Student: One lysine on a helix of the target, a bacterial ribosome-associated protein, meets two glutamates and a tyrosine from our antibody Fv. I call the antibody's heavy and light chains HC and LC, each numbered sequentially.

The target is: MPPRSPIPQPVIVRAVPIELCQFLKFGGLTGTGGEAKQVISQGLVTLNGTVETQKRKKLLAGDQVTYDGKTLVVALA

The starting design is: VH: QVQLVQSGAEVKKPGASVKVSCKGSGYTSTDSYIHWVRQAPGQRLEWIGEILPEVSVTTYNQKFKGRVTLTVDISASTAYMELSSLRSEDTAVYYCAREDDSTPIDIWGQGTLVTVSS VL: DVVMTQSPLSLPVTPGEPASISCRSSQSLLLSNGNSSLNWYLQKPGQSPQLLIYGGSNRFSGVPDRFSGSGSGTDFTLKISRVEAEDVGVYYCMQHLNRTYTFGQGTKVEIK

The two are predicted to dock like this:
Amino acid sequence: MPPRSPIPQPVIVRAVPIELCQFLKFGGLTGTGGEAKQVISQGLVTLNGTVETQKRKKLLAGDQVTYDGKTLVVALA
Amino acid sequence: QVQLVQSGAEVKKPGASVKVSCKGSGYTSTDSYIHWVRQAPGQRLEWIGEILPEVSVTTYNQKFKGRVTLTVDISASTAYMELSSLRSEDTAVYYCAREDDSTPIDIWGQGTLVTVSS
Amino acid sequence: DVVMTQSPLSLPVTPGEPASISCRSSQSLLLSNGNSSLNWYLQKPGQSPQLLIYGGSNRFSGVPDRFSGSGSGTDFTLKISRVEAEDVGVYYCMQHLNRTYTFGQGTKVEIK
Repeated sequence: MPPRSPIPQPVIVRAVPIELCQFLKFGGLTGTGGEAKQVISQGLVTLNGTVETQKRKKLLAGDQVTYDGKTLVVALA
Repeated sequence: QVQLVQSGAEVKKPGASVKVSCKGSGYTSTDSYIHWVRQAPGQRLEWIGEILPEVSVTTYNQKFKGRVTLTVDISASTAYMELSSLRSEDTAVYYCAREDDSTPIDIWGQGTLVTVSS
Repeated sequence: DVVMTQSPLSLPVTPGEPASISCRSSQSLLLSNGNSSLNWYLQKPGQSPQLLIYGGSNRFSGVPDRFSGSGSGTDFTLKISRVEAEDVGVYYCMQHLNRTYTFGQGTKVEIK
């Protein structure tokens, strides 16, 4: 069963750009940066609805990241 | 080769602060979280917090109640942990450790003994 | 926080015997990629911790194959198939789920 994309939860960062792998960890979707890089490279993460496999993809405010049925939105403080 | 070399042992009185340094070599500091972990005599390892140098993002163990500050001097490849309002219970060996891109926390510094006594 | 509970806390062994250390978490550590957010470390006397097992079952580079990790979800085991004198020290499990890091109490392995 594919993951659902629930209501996006804003995650406030102090600066953009932030890398996709950094954001997964910072937002709590993974416990380490290495885990984040693994799940990104395995095609388990979508950025704005599209699978993203670039571990260090630069994110900007408003970008939506989905992994394991959870969706987070980059929000700039 | 990756190495983390920490500053030397410190003796402090209760109420003082301590700042432990952790100089890294053989890696790009902007890519790796630096963790701090302590171990009181005969006690388990206890995670203190982490910092991602590129964006100075920090996460702290709530147990330390705002007494800890993690910083990095990127140009010196050196991470710092400052712990304030020291108590005798803070006597411990303090470790820095690196989180690697490919594997979880794998490289640890040699440890810094901080002794808090009257 | 996720609570990690090890048993036994003290494990006297005879060289050549197998050893088994249990680690239980208060919640599942399973990731969607099939790995578990669990590492095993050995802290030899007077030394910093060293990584043995990551992802629940993956041996870190240079770790002898007598060390193996197994388990999933909430129950994990580190096994040493034949204990050697150099294996003495304190073994810790650590979880790293959701940006938090907690260690078990440690299991002290020593020669009888």

How should I read the outcomes?

Tutor: Every structure and outcome here is predicted by a model, and none has been checked by experiment. Your lysine is target Lys25, and each trial is compared with the running best.

Student: The first trial puts histidine in place of HC Glu99, which forms a salt bridge with target Lys25, rests against Thr32 and hydrogen-bonds to the Gly33 backbone. What happens?

Tutor: The variant ranks lower and is set aside. Its pose is uncertain, but a mostly neutral histidine is probably a poor partner for the lysine's positive charge.

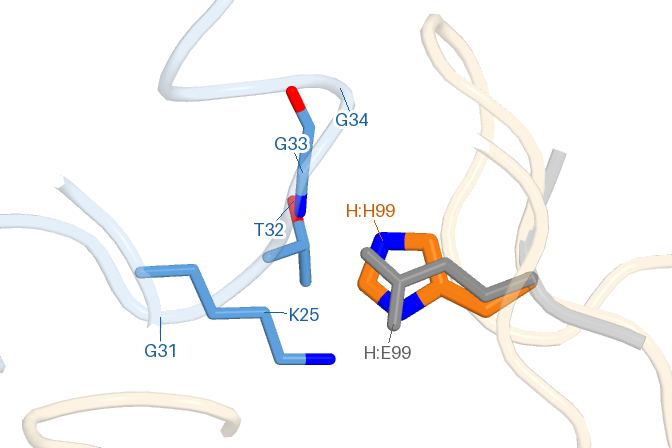
Histidine in place of HC Glu99, overlaid on the earlier pose near target Lys25 and Thr32, with the old side chain gray, the new one orange and target residues blue. The close-ups each come from a single predicted structure, whose polar contacts are dashed; a bond that most other predictions lack is treated as absent in the text.

Student: What about leucine in place of HC Val57, which lies against target Phe26?

Tutor: Predicted affinity increases greatly, making this the running best. Leucine touches the same ring, and its extra carbon may cover it better. Elsewhere, LC Leu97 gains a backbone hydrogen bond with target Gly31 and LC Tyr101 settles against that glycine, while hydrogen bonds to target Gln22 and Gln38 disappear.

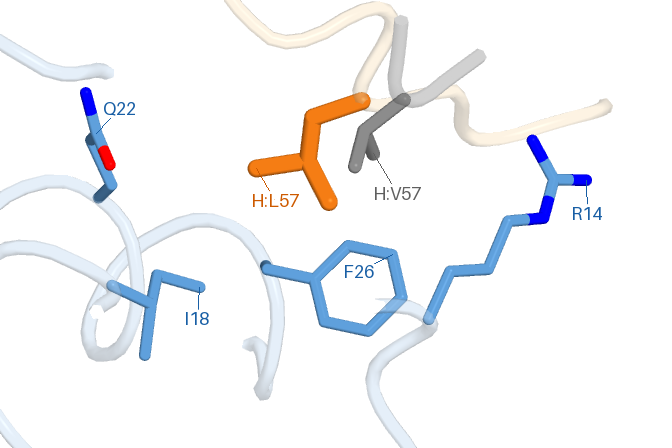
Leucine in place of HC Val57, with target Ile18, Gln22 and Phe26.

Student: And glutamate in place of LC Arg99, which hydrogen-bonds to the target's Phe26 backbone and touches Gly28?

Tutor: It ranks far lower, so arginine stays. No reliable pose emerges. Backbone carbonyl oxygens suit hydrogen-bond donors, and glutamate probably offers them only an unwelcome negative charge.

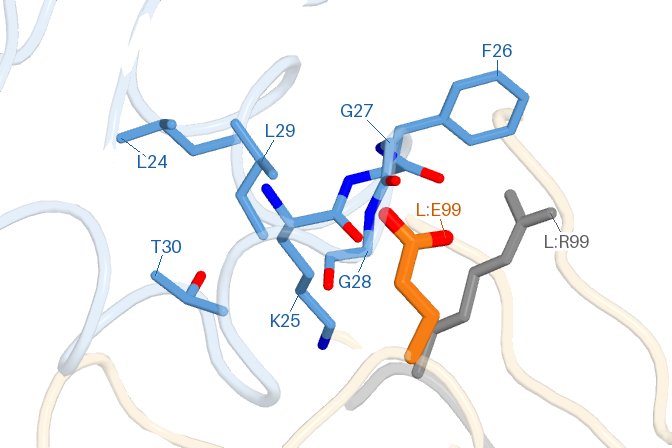
Glutamate in place of LC Arg99, overlaid on the earlier pose beside target Phe26, Gly27 and Gly28.

Student: LC Tyr101 sits against target Gly31 and hydrogen-bonds to its backbone. How does phenylalanine fare in its place?

Tutor: The modelled interface improves, and phenylalanine is carried forward. The ring still lies on Gly31 without the hydrogen bond. Perhaps that bond does not repay the cost of stripping water from the hydroxyl.

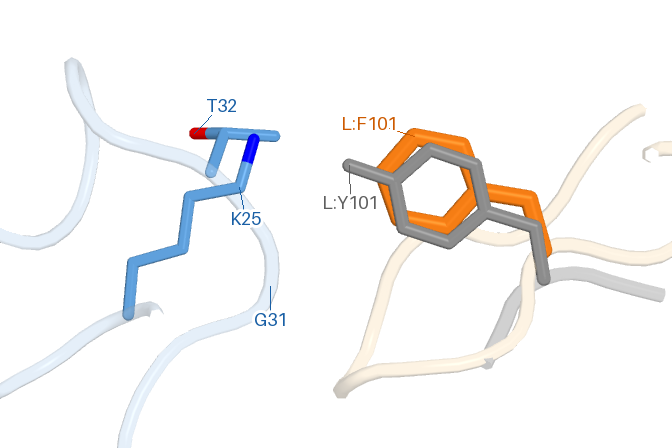
Phenylalanine in place of LC Tyr101, with target Lys25, Gly31 and Thr32.

Student: Next is tyrosine in place of LC His96, which contacts target Thr32 and hydrogen-bonds to Glu35.

Tutor: This is expected to be a much weaker binder, so histidine remains. Tyrosine touches both residues but loses the hydrogen bond. Its longer side chain may fit this spot poorly.

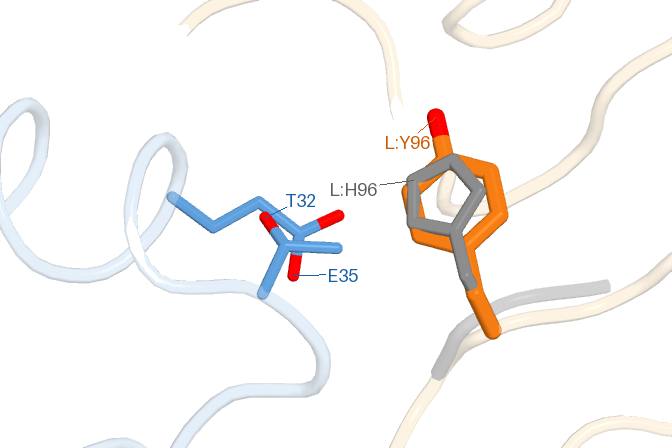
Tyrosine in place of LC His96, with target Thr32 and Glu35.

Student: LC Asn33 now hydrogen-bonds to target Gln38 and Gln42 and touches Val39. What does aspartate do in its place?

Tutor: Predicted affinity decreases sharply, and the substitution is dropped. Aspartate only grazes Gln38. Since its shape is nearly the same, the likely trouble is a negative charge near target Glu35.

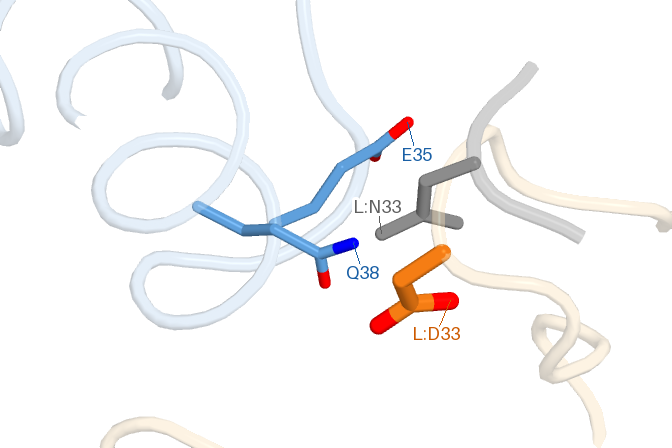
Aspartate in place of LC Asn33 near target Glu35 and Gln38, with the old binder overlaid on the new pose.

Student: How about tryptophan in place of HC Leu52, which leans on target Gln22?

Tutor: The design ranks lower, and leucine is retained. Tryptophan still meets Gln22, while LC Ser32 shifts its hydrogen bond from target Tyr67 to Asp68. These contacts do not clearly explain the decline.

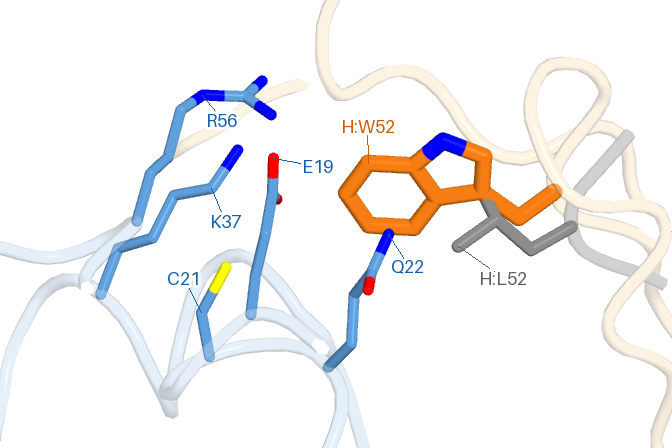
Tryptophan in place of HC Leu52, with target Glu19, Gln22 and Arg56.

Student: Now come glutamine in place of HC His35, glutamine in place of HC Glu99 and serine in place of LC Asn98. His35 has no consistent target contact, Glu99 pairs with target Lys25, and Asn98 brushes the target loop around Gly28.

Tutor: The modelled interface deteriorates markedly, and none is kept. HC Gln35 makes no lasting contact, LC Ser98 skims Gly28, and HC Gln99 only brushes target Lys25, Gly31 and Thr32. Losing the salt bridge is a plausible cause, consistent with the earlier histidine, but this trial cannot isolate it.

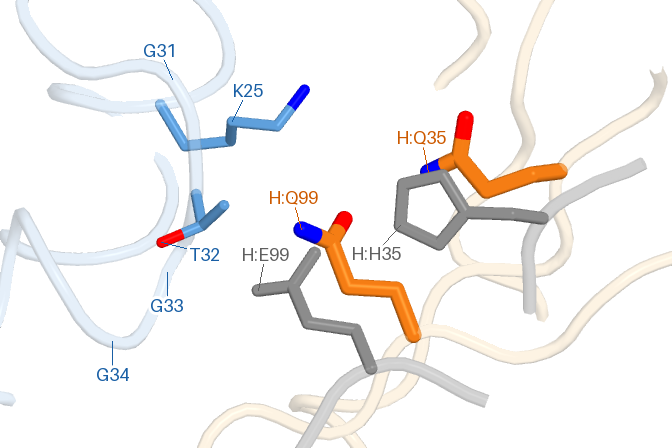
Glutamines in place of HC Glu99 and HC His35, with target Lys25, Gly31 and Thr32.

Student: In the running best, LC Arg99 now only skirts target Phe26, Gly27 and Gly28. What if tyrosine takes its place?

Tutor: Predicted affinity is essentially unchanged, and arginine stays. Tyrosine lies against both glycines and hydrogen-bonds to the Gly27 backbone. This suggests that a neutral donor can serve here about as well as a positive one.

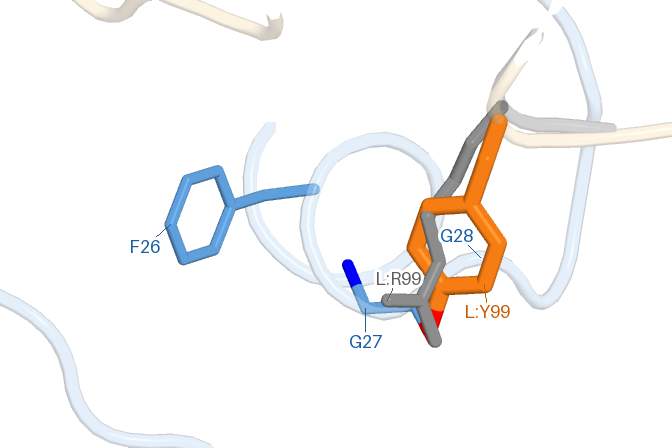
Tyrosine in place of LC Arg99, with target Phe26, Gly27 and Gly28.

Student: What follows from aspartate in place of HC Val55, which has only a glancing contact with target Gln22?

Tutor: The variant ranks far lower and is discarded. A hydrogen bond involving backbone appears with target Arg14, so the contacts offer little explanation. Possibly another acid is unfavorable beside HC Glu54, which is already close to target Glu19.

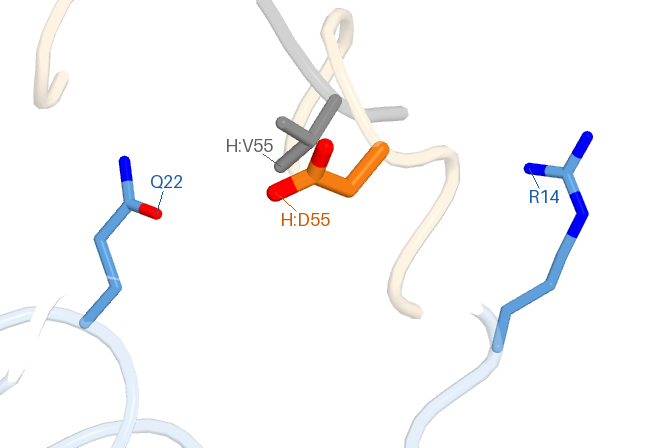
Aspartate in place of HC Val55, with target Arg14 and Gln22.

Student: Another trial combines serine in place of HC Val55 with tyrosines in place of HC Glu99 and LC His96. On the target, the valine grazes Gln22, the glutamate pairs with Lys25 and the histidine bonds to Glu35.

Tutor: Predicted affinity is much lower, so the running best stands. The pose is too uncertain for reading contacts. Tyrosine at LC 96 is unfavorable alone, and removing the glutamate may add to the cost.

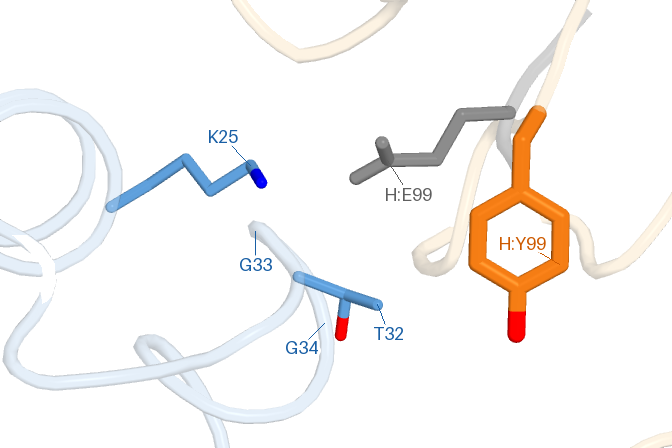
Tyrosine in place of HC Glu99, with target Lys25, Thr32 and Gly33.

Student: And glutamine in place of HC Tyr33, the ring lying against target Lys25?

Tutor: The modelled interface deteriorates severely, and tyrosine is retained. Glutamine hardly reaches target Lys25 and Gly33. The ring probably gives the lysine's long side chain a broad surface that a flexible amide cannot supply.

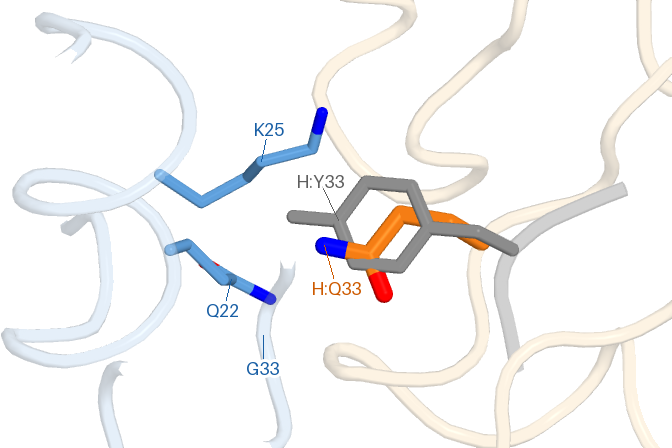
Glutamine in place of HC Tyr33, with target Gln22, Lys25 and Gly33.

Student: Consider serine in place of HC Asp31, valine in place of HC Asp101 and tyrosine in place of LC His96. The aspartates form salt bridges with target Arg56 and Lys37 respectively, and the histidine meets Thr32 and Glu35.

Tutor: That combination is expected to be a far weaker binder and is not kept. It cannot be placed reliably. Removing both acids may hurt, but the tyrosine alone already brings a large decline, so their share is unknown.

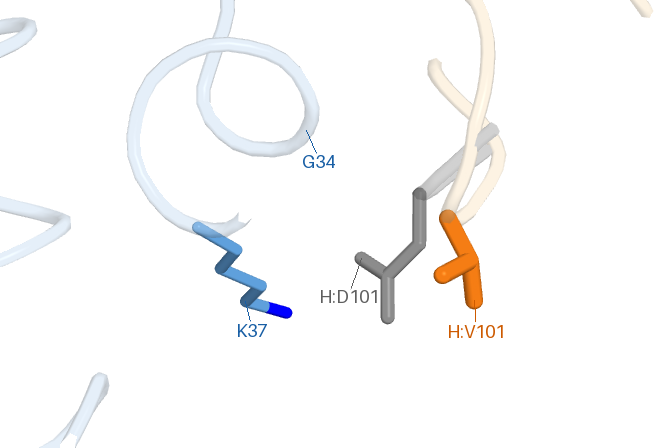
Valine in place of HC Asp101, overlaid on the earlier pose near target Gly34 and Lys37.

Student: What about serine in place of HC Pro104, asparagine in place of LC Ser32 and phenylalanine in place of LC Asn33? On the target, the old proline touches Thr32, the serine hydrogen-bonds to Tyr67, and the asparagine bonds to Gln38 and Gln42.

Tutor: This ranks higher, and all three enter the running best. LC Asn32 keeps the bond to Tyr67, but HC Ser104 only brushes Thr32, and LC Phe33 merely skims the glutamines. LC Asn35 also loses a hydrogen bond to Gln38. The contacts do not explain the gain, and no single substitution can take credit.

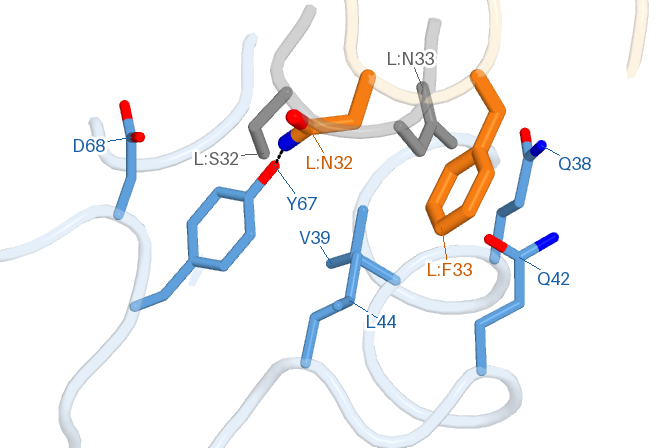
Phenylalanine in place of LC Asn33 and asparagine in place of LC Ser32, with target Gln38, Gln42 and Tyr67.

Student: Take tyrosines in place of HC Asp101 and LC His96, with glycine in place of LC Arg99. On the target, the aspartate meets Gly34 and pairs with Lys37, the histidine touches Thr32, and the arginine again bonds to the Phe26 backbone.

Tutor: Predicted affinity decreases steeply, and the set is dropped. There is no dependable pose. The lost acid and donor could both matter, though tyrosine at LC 96 again obscures their effects.

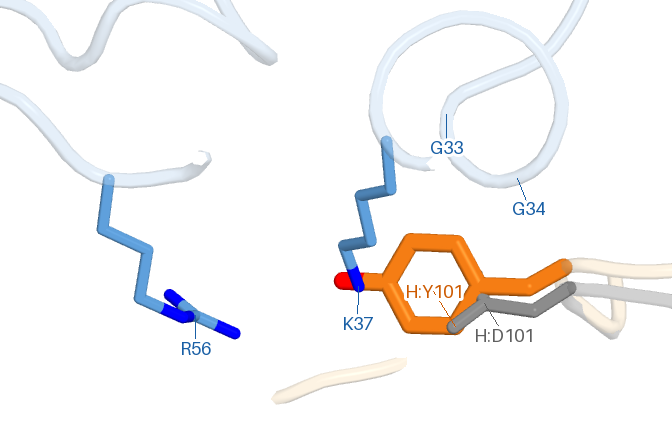
Tyrosine in place of HC Asp101, overlaid on the earlier pose near target Gly34, Lys37 and Arg56.

Student: Which design ranks highest overall?

Tutor: It is this one: VH: QVQLVQSGAEVKKPGASVKVSCKGSGYTSTDSYIHWVRQAPGQRLEWIGEILPEVSLTTYNQKFKGRVTLTVDISASTAYMELSSLRSEDTAVYYCAREDDSTSIDIWGQGTLVTVSS VL: DVVMTQSPLSLPVTPGEPASISCRSSQSLLLNFGNSSLNWYLQKPGQSPQLLIYGGSNRFSGVPDRFSGSGSGTDFTLKISRVEAEDVGVYYCMQHLNRTFTFGQGTKVEIK

It carries leucine in place of HC Val57, serine in place of HC Pro104, asparagine in place of LC Ser32, and phenylalanines in place of LC Asn33 and LC Tyr101. It ranks far higher than the start, and its interface is predicted with confidence.

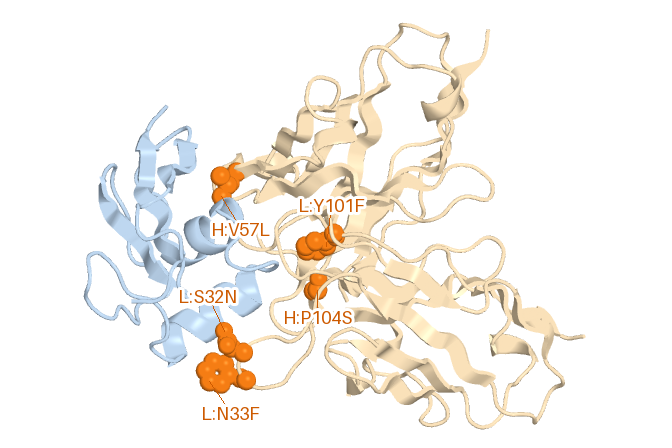
The whole final complex, with the target pale blue, the binder pale orange and side chains that differ from the start as orange spheres.

Student: So what does this target want from a binder?

Tutor: The predictions favor surrounding target Lys25 with an acid at HC 99 and an aromatic ring at HC 33. HC Glu50, Asp31 and Asp101 add salt bridges to target Lys25, Arg56 and Lys37 respectively, though none is varied alone. They also favor leucine at HC 57 against target Phe26, phenylalanine at LC 101 against target Gly31, and the compact histidine at LC 96 beside target Thr32. At LC 99, arginine or tyrosine can offer a hydrogen bond to the target backbone.

They disfavor new acids at LC 33, LC 99 and HC 55, even though acids suit the basic residues of the site. They also weigh against the added bulk of tyrosine at LC 96 and, less strongly, tryptophan at HC 52.